Target, a protein containing DUF1805 (possibly just one domain of it): MIEKKINFKNGVVTGYEIELPKTKLILARADKGFVMCGFLNILAADKFGEAACVVKGVSTIEDLLSGKIVEVSKSAEDLGVKTEMTGMAALEKFM

Starting binder, a nanobody (VHH) of 113 residues: QVQLQESGGGLVQPGGSLRLSCAASGTDSSIFFMGWYRQAPGKERELVASIDPDGLIAYAESVEGRFTISRDNVKNTLYLQMNSLKPEDTAMYYCRDLIRKSWGQGTQVTVSS

Predicted starting complex, target first:
Amino acid sequence: MIEKKINFKNGVVTGYEIELPKTKLILARADKGFVMCGFLNILAADKFGEAACVVKGVSTIEDLLSGKIVEVSKSAEDLGVKTEMTGMAALEKFM
Amino acid sequence: QVQLQESGGGLVQPGGSLRLSCAASGTDSSIFFMGWYRQAPGKERELVASIDPDGLIAYAESVEGRFTISRDNVKNTLYLQMNSLKPEDTAMYYCRDLIRKSWGQGTQVTVSS
Repeated sequence: MIEKKINFKNGVVTGYEIELPKTKLILARADKGFVMCGFLNILAADKFGEAACVVKGVSTIEDLLSGKIVEVSKSAEDLGVKTEMTGMAALEKFM
Repeated sequence: QVQLQESGGGLVQPGGSLRLSCAASGTDSSIFFMGWYRQAPGKERELVASIDPDGLIAYAESVEGRFTISRDNVKNTLYLQMNSLKPEDTAMYYCRDLIRKSWGQGTQVTVSS
């Protein structure tokens, strides 16, 4: 498991890479929400009220930062996150 | 297509400073989402700093307050100002275009007395 801390101007992002037998789980979180790889079920995030969004086609924490958001939970939308934003821009909204 | 070339590495004493440059060239040399990475002997390449198209900046925890990323969109050049250098900053430093997933060749930084 890889854990990294990344300092933004307004807060800290913690990123995780967890190896599975054939793939990785990849997630980056800030205080109010998180960006995750395509394993995230947005309906589950909505059920629990999590501010969450999805970037697909990623293999590293850094890929989440530069990748395009393709799904957004309602709580993430309320914080100003939209599809087509980068993961980095979404994490800034989650500070 | 973009080609990236780093420069400005060298040998410096602890506490010293260096400024790295990364010049972008090629048929589409615009630099929008860029990063500096480093690789120390025996370690994996790690993100040091990034700057997104809107100018949002992020730093690895280990360099916060000591390193400054910037870019010049007229010259298509990315910079890393490194201050208060420590022996643990010794590494090969790479420029990366995070959208095109292109790497530079690297420039060595060695911090040693």

The site on the target comprised helical residues E62, L65, S66, M88, A89 and E92, strand residues K5, I6, N7 and F8, and loop residues K9 and T86. Numbering is sequential along each chain and follows no antibody scheme. All structures and effects on binding here came from computer prediction, and none was measured.

In the starting binder, F33 of CDR1 lay against target L65, S66, T86 and M88. In CDR2, L56 met target E92, A58 met target F8, and Y59 made a backbone-to-backbone hydrogen bond with target N7. L98 of CDR3 rested on target S66. From the framework, Y37 and L47 contacted target E62, E64 contacted target N7, and E61 lay against target K5 and shared a backbone hydrogen bond with it.

Each trial made substitutions in the parent, meaning the best binder up to that point, and was compared with it.

## Trial 1: Y59S

After Y59S in CDR2, the binder was predicted to bind about as before. Serine kept the hydrogen bond to target N7, which runs between backbones and needs no particular side chain, and binder A58 picked up a contact with target M88. The tyrosine ring seemed to have contributed little. The parent was kept.

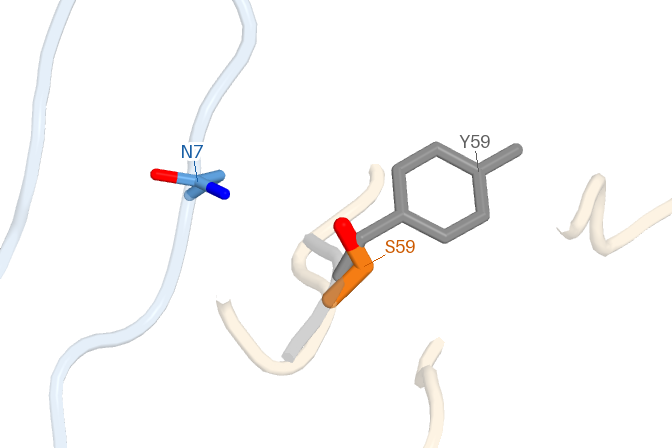
Y59S beside target N7, with the old side chain in gray, the new one in orange and target residues in blue. These views use one predicted model apiece and draw its polar contacts as dashes; the text goes by what most predictions agree on, which may be fewer bonds.

## Trial 2: A58E

With A58E in CDR2, the binder was predicted to rank far below the parent. Alanine's methyl group had rested against target F8, whereas the glutamate variant could not be placed reliably on the target. A longer, charged side chain was probably hard to fit against that nonpolar ring, and the substitution was dropped.

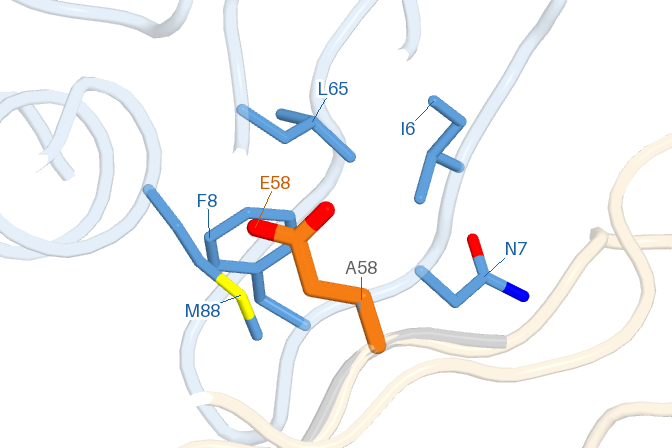
A58E laid onto the parent's pose, with target I6, N7, F8, L65 and M88.

## Trial 3: L56E/Y59R

When L56E/Y59R was introduced into CDR2, predicted binding was greatly weakened. The parent's contacts from L56 to target E92 and from the Y59 backbone to target N7 gave way to an uncertain binding mode. Glutamate at 56 may have been repelled by the like charge of E92, though its effect could not be separated from that of the arginine. Neither was kept.

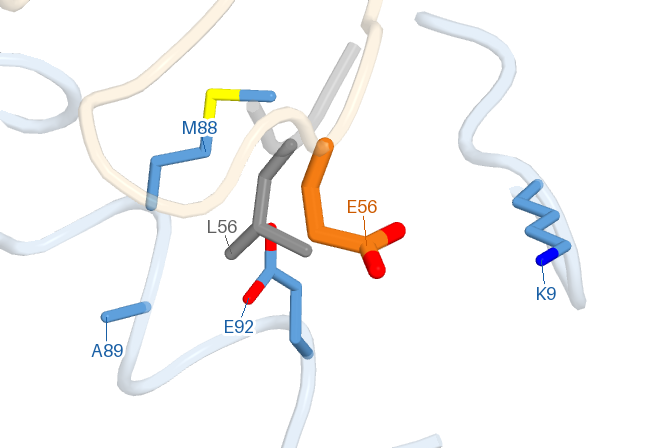
L56E with target K9, M88, A89 and E92.

## Trial 4: L56I/A58I

The predicted verdict on L56I/A58I was that binding worsened. L56 had touched target E92 and A58 target F8, but the variant had no dependable pose. Isoleucine branches close to the backbone and is much bulkier than alanine, so crowding at 58 was plausible, although either substitution could have been responsible. The parent stood.

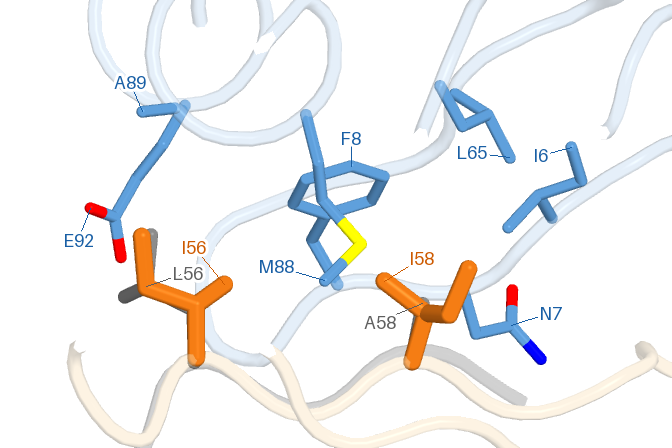
L56I/A58I with target I6, N7, F8, L65, M88, A89 and E92.

## Trial 5: L56R

The L56R variant's predicted affinity rose above the parent's. Leucine had offered only a nonpolar surface to the acidic target E92. Arginine formed a salt bridge with that residue and also lay along target M88 and A89. Its long aliphatic stem and positive tip seemed well matched to a helix presenting nonpolar and acidic groups together. This variant became the parent.

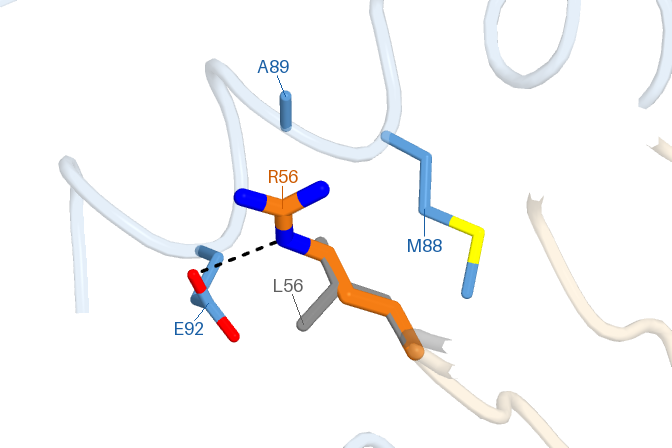
L56R with target M88, A89 and E92.

## Trial 6: A58Y

In the presence of A58Y, modelled binding appeared sharply diminished. The alanine contact with target F8 was not replaced by any credible arrangement of the two chains. Aromatic rings often pack well together, but there was presumably too little room for a second one here. Alanine stayed.

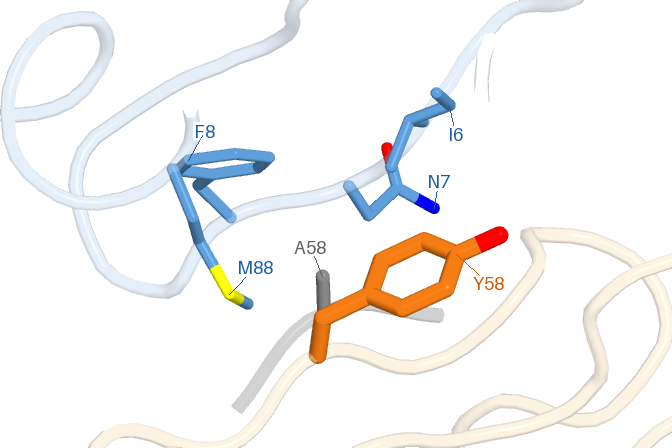
A58Y with target I6, N7, F8 and M88.

## Trial 7: F33V/L98N

After F33V/L98N, in CDR1 and CDR3 respectively, the binder was predicted to bind more loosely. In this parent F33 spanned target S66, T86 and M88, while valine reached only S66. Asparagine at 98 touched target S66 just as leucine had. The lost reach at 33 was the more visible explanation, but the pair did not isolate it. Both were discarded.

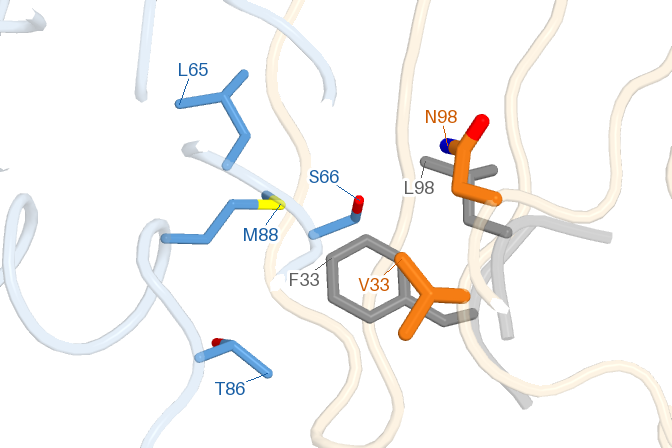
F33V/L98N with target L65, S66, T86 and M88.

## Trial 8: F33Q

With F33Q, the binder was expected to rank below the parent. Glutamine stayed against target S66 and made a hydrogen bond to its backbone, but gave up the ring's contacts with target T86 and M88. The new polar bond apparently did not make up for the loss of broad nonpolar packing, so F33 was retained.

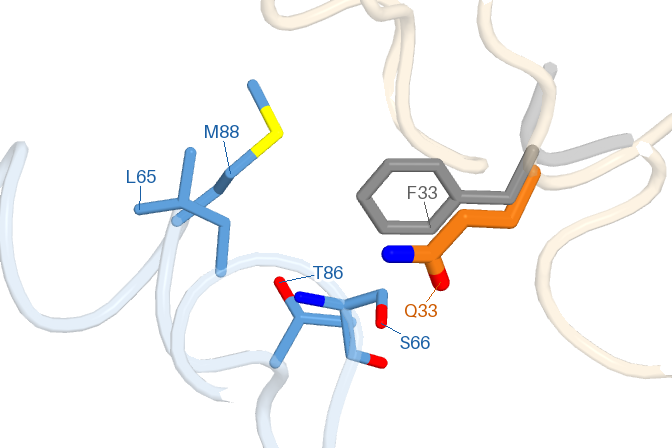
F33Q with target L65, S66, T86 and M88.

## Trial 9: L98S

When L98S was introduced into the parent, predicted binding improved. Leucine had pressed against target S66, and serine only grazed it. Less contact was not an obvious route to a gain, but a small polar residue may have suited this polar spot and let its neighbours settle. In this variant binder F33 again reached target L65, while R56 no longer lay against target M88. It became the parent, carrying L56R/L98S.

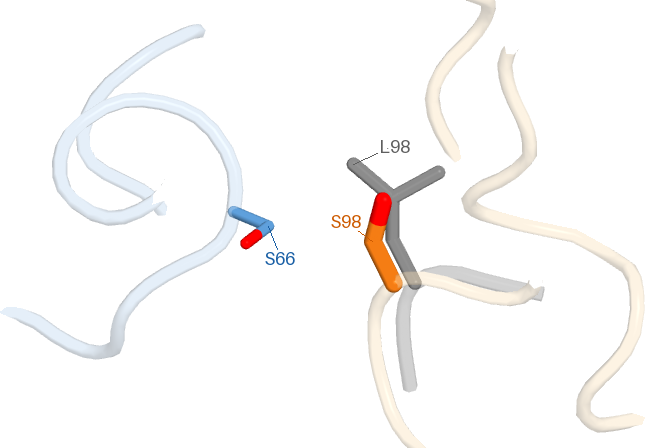
L98S beside target S66.

## Trial 10: R56L/S98Y

For R56L/S98Y, the computed verdict was much worse binding. Leucine at 56 touched target F8, M88 and E92, but lost arginine's contact with target A89 and the salt bridge to E92. Tyrosine at 98 lay more fully against target S66 than serine had, and binder F33 lost target L65. The pair removed a helpful arginine and put bulk back at 98, and both changes may have counted. The parent was unchanged.

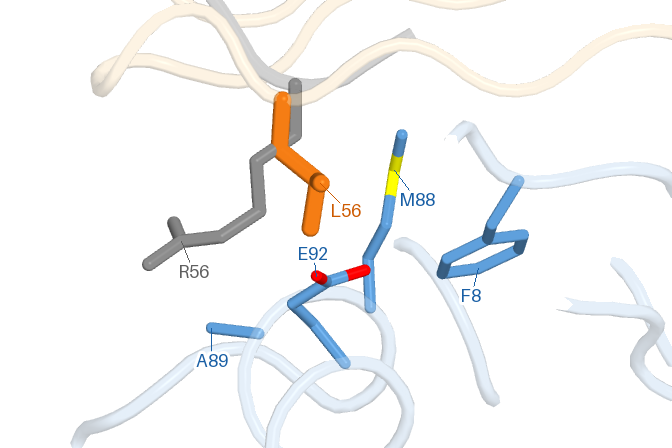
R56L with target F8, M88, A89 and E92.

## Trial 11: D52Y/S98T

The D52Y/S98T variant's modelled affinity sank far below the parent's. D52 in CDR2 had only brushed target T86 and M88, as S98 had target S66, and the variant's position on the target was left uncertain. A tyrosine may have overfilled the space at 52, but a cost from threonine's extra methyl group could not be excluded. Neither was carried forward.

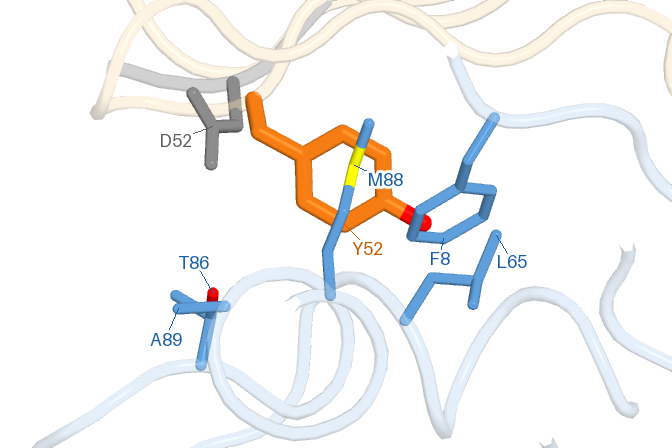
D52Y laid onto the parent's pose, with target F8, L65, T86, M88 and A89.

## Trial 12: F33I/R56Y

In the presence of F33I/R56Y, predicted binding appeared greatly diminished. F33 had covered target L65, S66, T86 and M88, and R56 had contacted target A89 and paired with E92. Without them no trustworthy pose emerged. Isoleucine lacks the ring's breadth and tyrosine lacks the positive charge, so each could have contributed. The pair was dropped.

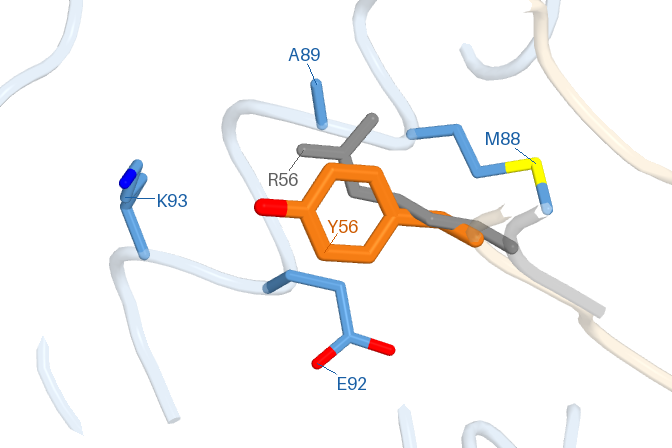
R56Y with target M88, A89, E92 and K93.

## Trial 13: S98H

After S98H, the binder was predicted to bind less tightly. Histidine made fuller contact with target S66 than serine did, yet binder F33 lost its contact with target L65, as it had in the variant carrying Y98. This suggested that bulk at 98 could shift the binder enough to disturb more valuable packing. Serine stayed.

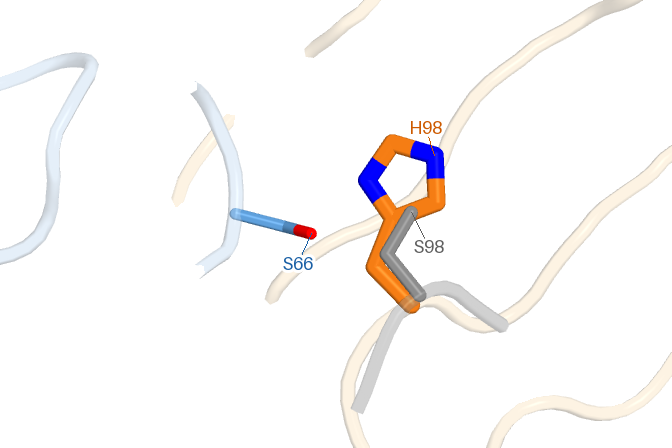
S98H beside target S66.

## Trial 14: A58P

With A58P, the binder was expected to rank far below the parent. Alanine had sat against target F8, but the proline variant had no well-defined placement. Proline is compact, yet it constrains the backbone and lacks an amide hydrogen, which may have distorted the stretch where binder residue 59 bonded to target N7. A58 was kept.

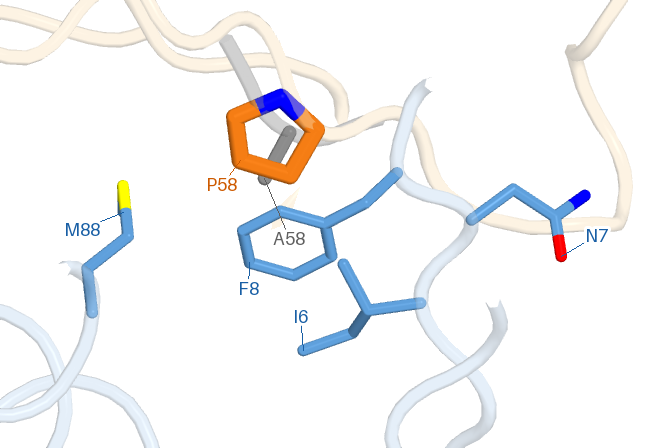
A58P with target I6, N7, F8 and M88.

## Trial 15: F33L

When F33L was introduced, modelled binding was severely weakened. Leucine held on to target S66 but lost L65, T86 and M88. Elsewhere, binder R56 gained contact with target M88 and binder R96 formed a salt bridge with target D63, without rescuing the design. Hydrophobicity alone seemed insufficient at 33, where the flat, wide ring probably mattered. The parent remained.

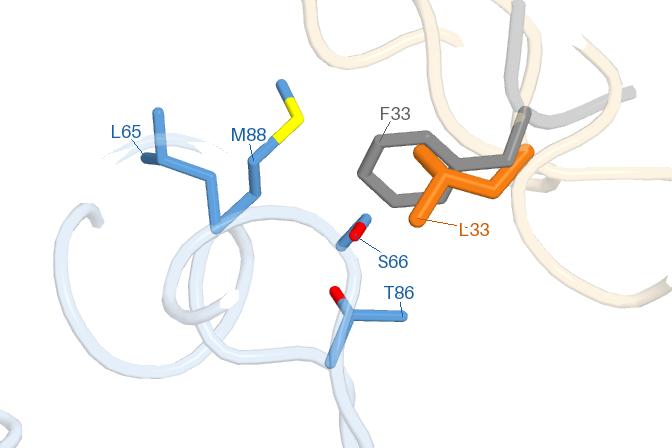
F33L with target L65, S66, T86 and M88.

## Trial 16: I31L/Y59D

The predicted verdict on I31L/Y59D was improved binding. Residue 31 in CDR1 made no persistent target contact as either isoleucine or leucine, and aspartate at 59 kept the backbone hydrogen bond to target N7. Binder R56 regained target M88, while binder E64 lost target N7. These small shifts did not clearly explain the gain, and neither substitution could be credited alone. Both passed into the new parent.

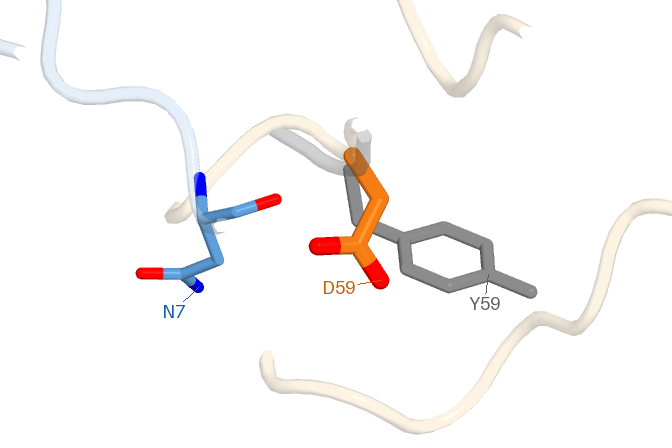
Y59D beside target N7.

## Trial 17: F32K/D59W

The F32K/D59W variant's computed affinity rose above the parent's. Residue 32 in CDR1 had no lasting target contact before or after. Tryptophan at 59 kept aspartate's backbone bond to target N7 and also spread across N7, F8 and K9. Binder I57 gained contact with target K9 and E64 hydrogen-bonded to target N7, while E61 lost both its packing and its backbone bond with target K5. The broad indole ring was a plausible source of the gain, though it was never tested apart from F32K. Both substitutions were kept.

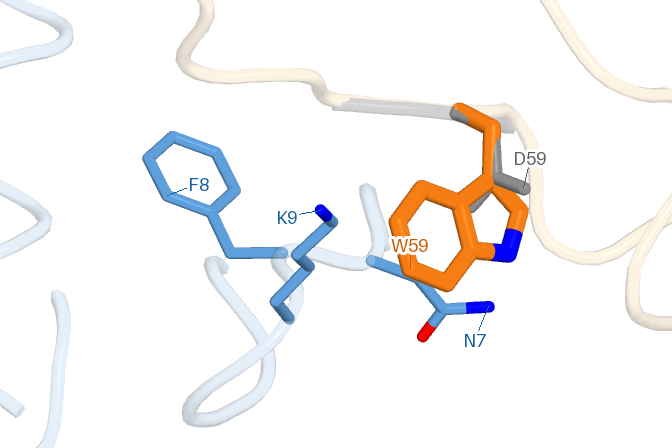
D59W with target N7, F8 and K9.

## The resulting binder

The best design overall came from trial 17 and differed from the start by I31L/F32K/L56R/Y59W/L98S. It was predicted to bind far better than the starting nanobody, with a confidently modelled interface.

Final sequence: QVQLQESGGGLVQPGGSLRLSCAASGTDSSLKFMGWYRQAPGKERELVASIDPDGRIAWAESVEGRFTISRDNVKNTLYLQMNSLKPEDTAMYYCRDSIRKSWGQGTQVTVSS

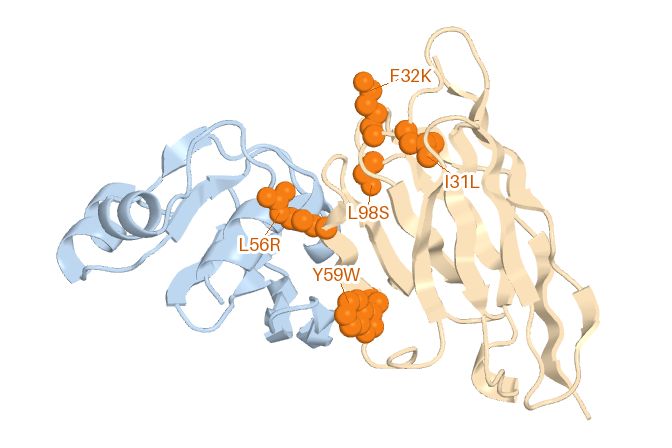
The whole final complex, with the target in pale blue, the binder in pale orange and side chains that differ from the start as orange spheres.

## What the target favored

The predictions favored a phenylalanine at binder position 33, spread over target L65, S66, T86 and M88, and an arginine at 56, lying along target M88 and A89 and paired with E92. At 58 they favored alanine against target F8. Position 59 kept its backbone bond to target N7 with several very different side chains, and the best design used tryptophan there to cover target N7, F8 and K9 as well. At 98, a small serine that scarcely met target S66 did best.

Supporting contacts in the final model came from binder Y37 and L47 on target E62, D52 on target M88, I57 on target K9 and E64 on target N7. L31 and K32 made no stable target contact, and their individual value remained unknown.

The predictions argued against smaller aliphatic or polar replacements for F33, giving up the positive charge at 56, larger side chains or proline at 58, and bulk at 98. Tyrosine at 52 was also suspect, though it was only tried in a pair. Added contacts did not by themselves improve predicted binding, particularly when they came at the expense of the packing around F33.